Comparing antibody Fv variants against a bacterial HTH transcription regulator

The target is a bacterial transcription regulator with an HTH domain: MQSFNLNQTITAWSSIAENVFVPHTEEEYERLVEILDCLIDQVGEDETHPLASLMEVIGLLIENYETEHIPELEAMPSASR

The starting Fv, numbered sequentially along each chain: VH: QVQLQESGPGLVKPSETLSLTCTVSGFFSKFSGFHWVRQAPGKGLEWLGVINLDGNTYYNTPFTSRLTISVDTSKNQFSLKLSSVTAADTAVYYCARSLRISIRHWGQGTLVTVSS VL: EIVLTQSPDFQSVTPKEKVTITCRASQSISSYLHWYQQKPDQSPKLLIKHASTLASGIPSRFSGSGSGTDFTLTINSLEAEDAATYYCQQYNSFPWTFGQGTKLEIK

Computed backbone of the complex, before any changes:
């Protein structure tokens, strides 16, 4: 079990936060979609890829924004989760 | 880099079934939708329908009785079948991939002519 | 089904002019509208997302505005390579629909 290290987390987070964030605007949402597009090209179907978990996280952030701000997407065919 | 390529016969006889395949160089992702869009000569774009990886589809209303879109993830392909074609179905057919809410990648299109 | 009506259908334009194309929806679609550009003998290309956001790699002379039922695509200082047909497309609800297109030609 790893203990939480706030100082290490602060340092590491600044490198990550530019690309991993909760979107609150359409511009932020579109940025995450662009990042997702890049991750799909890198990860493909490889579940063991180092970035596979990041791709899932970005996908969840995108889906959450869509549910809250684009309600007509609920009728759009997409993979269940 | 995702690329899409349509393939299939360029000439189809009236009353027969138009059948096209789109080969995707890249990955079928759960975040993507796979679309068919057509364009009659000199006319505008007409959205035909979409399929996801689970096989769930939505077809444009005029086509619900004639159109089938299917996906084969093992071949990285999705396909279109349009039954009972007439000259009105003559068009360039595009396959396309959406990422979430926008179509971002298009095939180059293939002309299908319906003629006796 | 949501009908999109573009205006004009066709416009002959001079380089460096400002060009405005409109798209009207038959019911409110909020801002759930994209613009596509299609050059002769080419596939469509995504131009403007979500009414007003430029797609990647699109020059800043293109802009989009509007919400609800009335939307506008603007080309500031038209260039020769902008000769193309422009389509609006709504994604508010299925079925997705396109406008009938606006063809721009160079005088």
């Amino acid at each position: 079990m790893q203990s939480f290290n706030l100082n290490q987390t602060i340092t590491a987070w600044s490198s990550i936060a530019e690309n991993v964030f909760v979107p609150h605007t359409e511009e932020e949402y579109e940025r995450l979609v662009e990042i997702l597009d890049c991750l799909i090209d890198q990860v493909g179907e490889d579940e063991t890829h180092p970035l596979a978990s990041l791709m899932e996280v970005i996908g969840l952030l995108i889906e959450n924004y869509e549910t809250e701000h684009i309600p007509e997407l609920e009728a759009m065919p997409s993979a269940s989760r | 880099q995702v690329q899409l390529q349509e393939s299939g016969p360029g000439l189809v006889k009236p009353s027969e079934t138009l059948s096209l395949t789109c080969t995707v160089s890249g990955f079928f992702s759960k975040f993507s939708g796979f679309h068919w869009v057509r364009q009659a000569p000199g006319k505008g774009l007409e959205w035909l329908g979409v399929i996801n990886l689970d096989g769930n589809t939505y077809y444009n209303t005029p086509f619900t009785s004639r159109l089938t879109i299917s996906v084969d993830t093992s071949k990285n392909q999705f396909s279109l079948k349009l039954s009972s074609v007439t000259a009105a179905d003559t068009a360039v057919y595009y396959c396309a991939r959406s990422l979430r809410i926008s179509i971002r990648h298009w095939g180059q299109g293939t002309l299908v002519t319906v003629s006796s | 089904e949501i009908v999109l009506t573009q205006s004009p259908d066709f416009q002959s334009v001079t380089p460096k002019e400002k060009v405005t194309i409109t798209c009207r929806a038959s019911q409110s679609i909020s801002s759930y509208l994209h613009w596509y550009q299609q050059k002769p003998d080419q596939s469509p290309k995504l131009l403007i997302k979500h009414a007003s956001t430029l797609a990647s790699g699109i020059p800043s002379r293109f802009s989009g505005s509007g919400s609800g039922t009335d939307f506008t695509l603007t080309i500031n200082s038209l260039e020769a390579e902008d000769a193309a047909t422009y389509y609006c497309q709504q994604y508010n609800s299925f079925p997705w629909t396109f406008g009938q297109g606006t063809k721009l030609e160079i005088k």

All structures and outcomes below are computed predictions, plausible but not checked by experiment.

The first mutant is light N92K, in CDR-L3, where the asparagine only grazes target E72. Predicted affinity is about unchanged, so the starting design remains the baseline. The lysine lies against target E72 and forms a backbone-to-backbone hydrogen bond with E74, but no salt bridge. The pose also shifts, trading some contacts for others, so gains and losses may cancel.

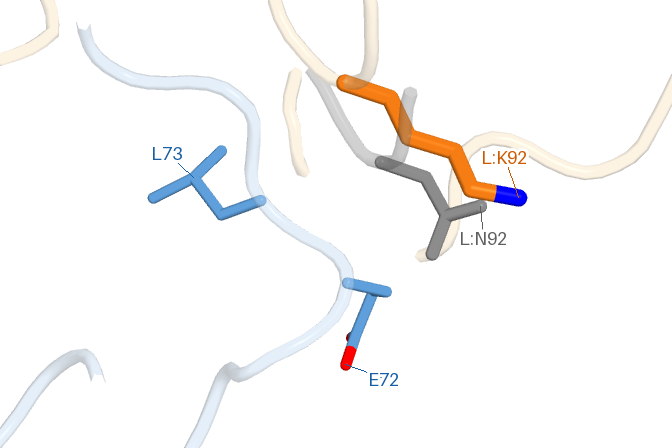
Light N92K near target E72 and L73, with the old side chain in gray, the new one in orange and target residues in blue. Throughout, dashed lines are the polar contacts of just the one model drawn; the discussion ignores those that don't recur across predictions.

Heavy L99R replaces a CDR-H3 leucine that rests on V33, L36 and D37 of a target helix. This is a poorer predicted binder. The complex cannot be modelled reliably, so its contacts are unknown. A charged side chain probably suits this largely nonpolar patch badly, even with an aspartate nearby.

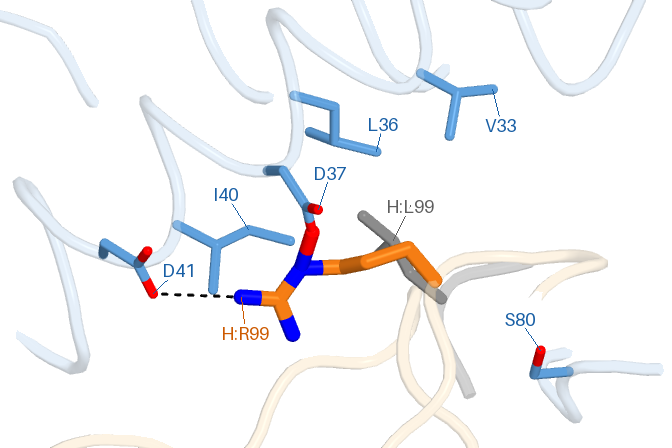
Heavy L99R with target V33, L36, D37 and I40.

Heavy F27I changes a CDR-H1 phenylalanine lying over target loop residues G44 and E45. The mutation is predicted to be harmless but offers no gain, and is not kept. Isoleucine touches target I40 and G44, which suggests that either hydrophobic shape can serve here.

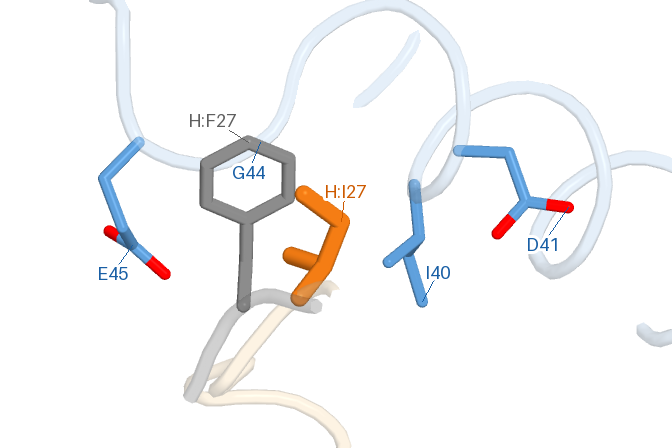
Heavy F27I beside target I40, D41, G44 and E45.

Heavy S29F and heavy L99R come together. The CDR-H1 serine touches target I40, and the leucine covers V33, L36 and D37. The pair comes out behind in the prediction, again without a trustworthy pose. Since heavy L99R is unfavorable alone, this says little about the phenylalanine.

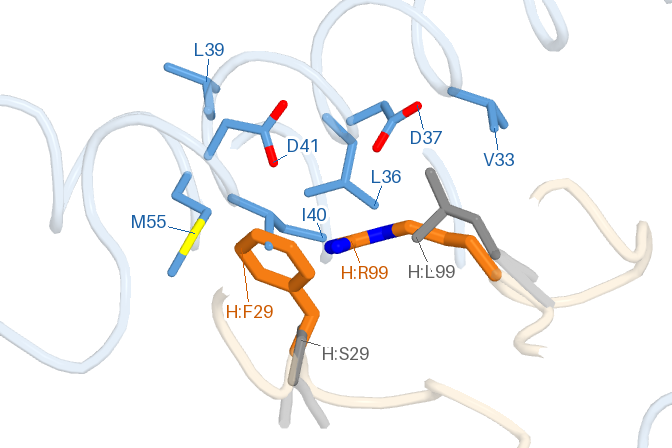
Heavy S29F and L99R laid onto the baseline pose, with target V33, L36, D37, I40 and M55.

Heavy T57L alters a CDR-H2 threonine that just brushes target P77. It comes out level with the baseline in the prediction and is set aside. Leucine makes the same marginal contact, so its extra hydrophobic surface apparently finds little to cover.

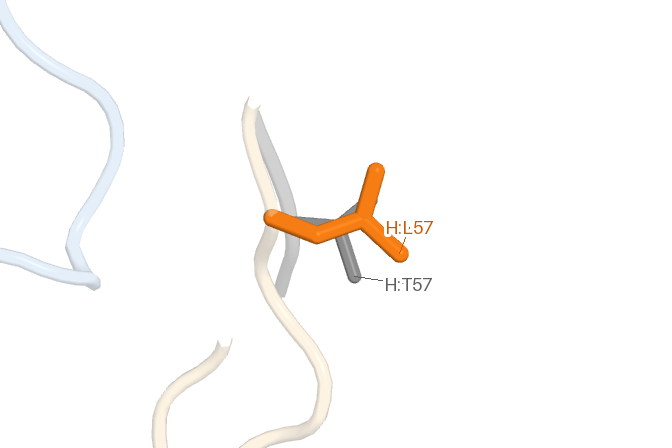
Heavy T57L, with no target residue close enough to be drawn.

Heavy F31E is paired with heavy V50L. The CDR-H1 phenylalanine sits against target L36, I40, M55 and G59, while the CDR-H2 valine has no consistent partner on the target. Predicted affinity decreases, and no dependable pose emerges. Putting a carboxylate on a hydrophobic patch of an acidic target is the likelier cause, though the two mutations are not separated.

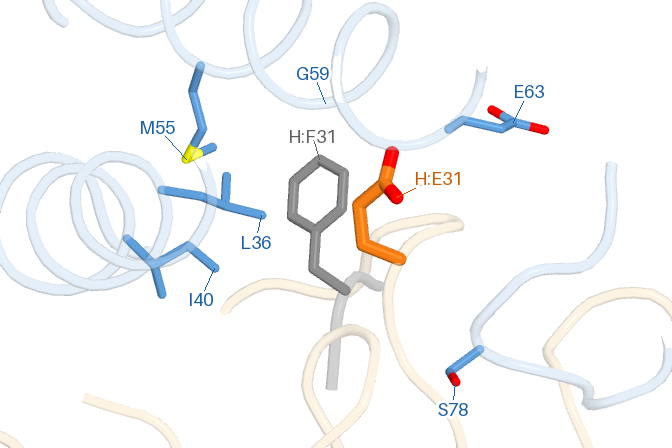
Heavy F31E with target L36, I40, M55 and G59.

Light F94W enlarges a CDR-L3 ring that contacts target A75, M76 and P77. This is expected to enhance affinity, and the mutant becomes the baseline. Tryptophan keeps target M76 and P77 and exchanges A75 for L73, while heavy R100 picks up target V33. The broader indole probably covers the nonpolar side chains of this loop more fully.

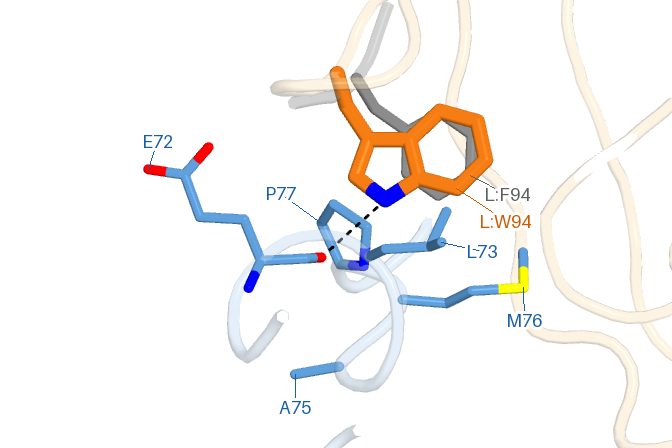
Light F94W alongside target L73, A75, M76 and P77.

Heavy Y59F removes the hydroxyl from a CDR-H2 tyrosine that makes no lasting contact with the target. Predicted affinity stays about the same, and the tyrosine is retained. Phenylalanine does not engage the target either, which fits a position outside the interface.

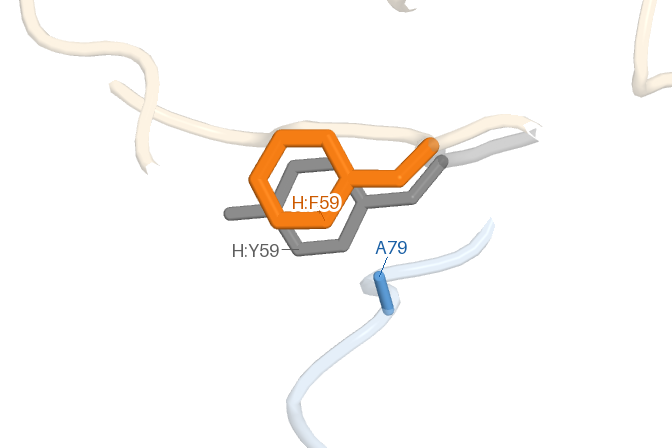
Heavy Y59F with target A79.

Heavy F31Y adds a hydroxyl to the ring facing target L36, I40, M55 and G59. The result is a better predicted binder, and the mutation joins light F94W in the baseline. Tyrosine touches only target L36 and G59 and shows no hydrogen bond to the target, so its own contacts do not explain the gain. Small adjustments elsewhere may contribute, including a new hydrogen bond from light H50 to target E30.

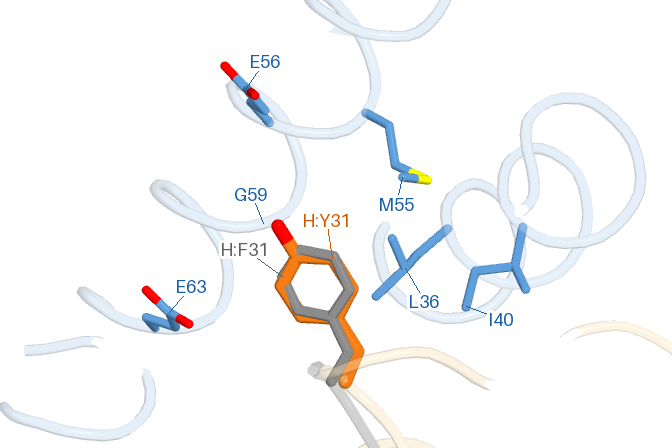
Heavy F31Y among target L36, I40, M55, E56, G59 and E63.

Heavy S32Y is combined with light K49A. The CDR-H1 serine has no regular target contact, whereas the framework lysine forms salt bridges with target E30 and E34. Predicted affinity increases, and both mutations are carried forward. The new tyrosine rests on target I40, heavy Y31 regains target M55, and light S31 hydrogen bonds to target E26. The alanine hardly reaches target E30, and heavy R97 loses its salt bridge to target D37. Added nonpolar packing may outweigh the lost ion pairs, but neither mutation can be credited alone.

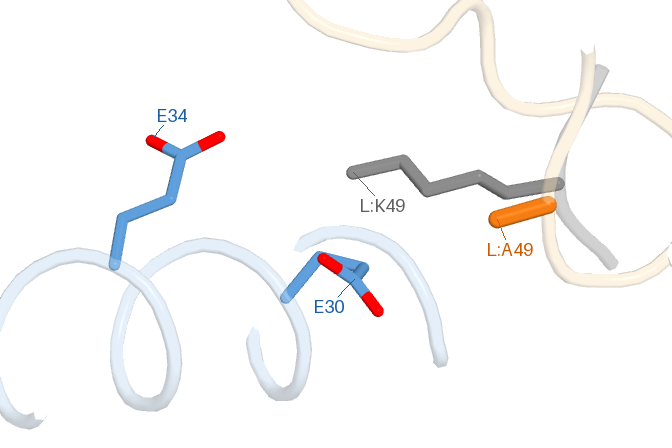
Light K49A with target E30 and E34.

Heavy Y32M replaces that new tyrosine on target I40. The mutation is predicted to be harmful, so tyrosine stays. Methionine still touches target I40, but neighboring heavy Y31 loses both I40 and M55. The rigid ring may support its neighbor in a way that a flexible chain cannot, and the return of the heavy R97 salt bridge does not appear to compensate.

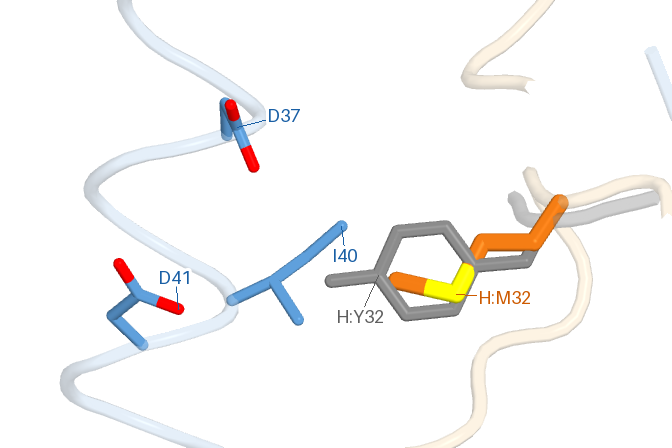
Heavy Y32M near target D37, I40 and D41.

Heavy T57I revisits the CDR-H2 threonine, which has no persistent target contact in this baseline. Predicted affinity is essentially unchanged, and the mutation is dropped. Isoleucine reaches target A79, but that contact is probably too peripheral to matter, in keeping with the neutral result for leucine.

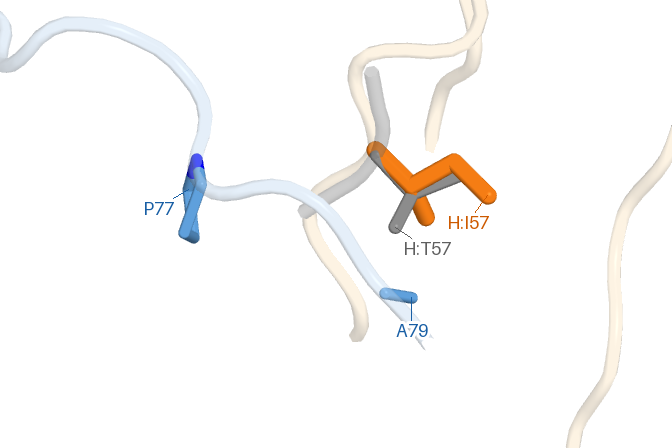
Heavy T57I with target P77 and A79.

Heavy K30Y and heavy Y31A change adjacent CDR-H1 residues. The lysine forms a salt bridge with target E56, and the tyrosine covers target L36, I40, M55 and G59. This mutant comes out far behind in the prediction. Heavy Y30 finds no stable partner, and heavy A31 only skims target I40. Losing both the ion pair and the aromatic packing likely explains the drop, although their shares are unknown. A ring placed one position earlier does not seem to substitute.

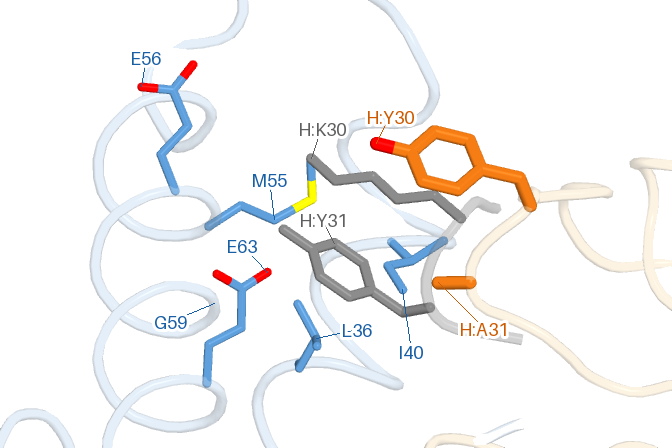
Heavy K30Y and Y31A with target L36, I40, M55, E56 and G59.

Heavy R104Y comes with light W94R. The CDR-H3 arginine makes a salt bridge to target E30, and the tryptophan lies on target L73, M76 and P77. Together the mutations are expected to reduce affinity. Heavy Y104 makes only glancing contact with target E30 and V33, while light R94 touches target E74 and A75 and hydrogen bonds to the E74 backbone. These contacts probably fail to repay the lost salt bridge and hydrophobic cover, though either mutation could dominate.

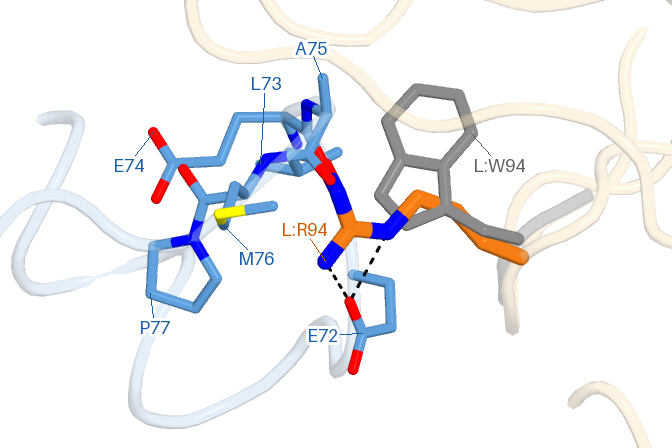
Light W94R beside the target loop from E72 to P77.

Light W96I shrinks a CDR-L3 tryptophan that sits against target L73. Predicted affinity decreases sharply. Isoleucine makes no sustained target contact, and heavy I101 also loses target Y29. The size of the effect suggests that the indole both covers target L73 and helps hold CDR-H3 in position.

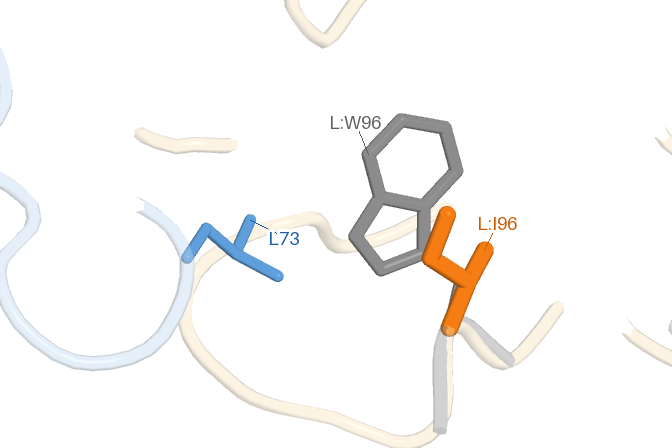
Light W96I with target L73.

Heavy Y58G removes a CDR-H2 side chain that no longer contacts the target consistently. The mutation is predicted to be neutral and is not adopted. Glycine just grazes target M76 and P77, so the ring seems to contribute little in this baseline.

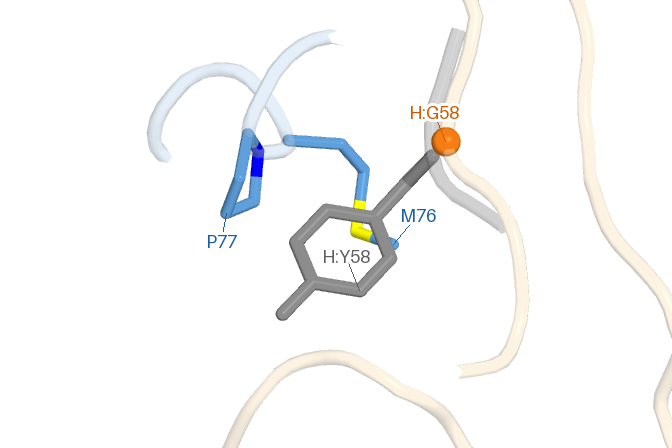
Heavy Y58G near target M76 and P77.

The best design overall carries heavy F31Y, heavy S32Y, light K49A and light F94W. It is a far better predicted binder than the start, with a confidently modelled interface.

Its sequences are: VH: QVQLQESGPGLVKPSETLSLTCTVSGFFSKYYGFHWVRQAPGKGLEWLGVINLDGNTYYNTPFTSRLTISVDTSKNQFSLKLSSVTAADTAVYYCARSLRISIRHWGQGTLVTVSS VL: EIVLTQSPDFQSVTPKEKVTITCRASQSISSYLHWYQQKPDQSPKLLIAHASTLASGIPSRFSGSGSGTDFTLTINSLEAEDAATYYCQQYNSWPWTFGQGTKLEIK

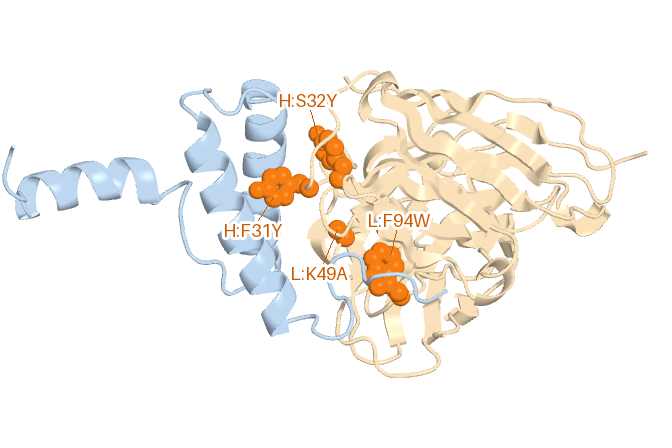
The whole final complex, with the target in pale blue, the binder in pale orange and the side chains that differ from the start as orange spheres.

Against this target, the predictions favor aromatic cover on two nonpolar areas. On the helical patch of target L36, I40, M55 and G59, they prefer tyrosine to phenylalanine at heavy 31 and tyrosine to methionine at heavy 32, with leucine at heavy 99 covering nearby target V33. On the loop bearing target L73, M76 and P77, they favor tryptophan at both light 94 and light 96.

Around these areas, the best model pairs heavy K30, R100 and R104 with target E56, E66 and E30, respectively. Basic residues look worth keeping there, although none is tested alone, and the light K49 salt bridges can be given up alongside heavy S32Y. The substitutions tried at heavy 27, 57, 58 and 59 and light 92 make little predicted difference. The predictions disfavor arginine at heavy 99 and isoleucine at light 96 and, judging from double mutants, a charged or very small residue at heavy 31 or a charged one at light 94.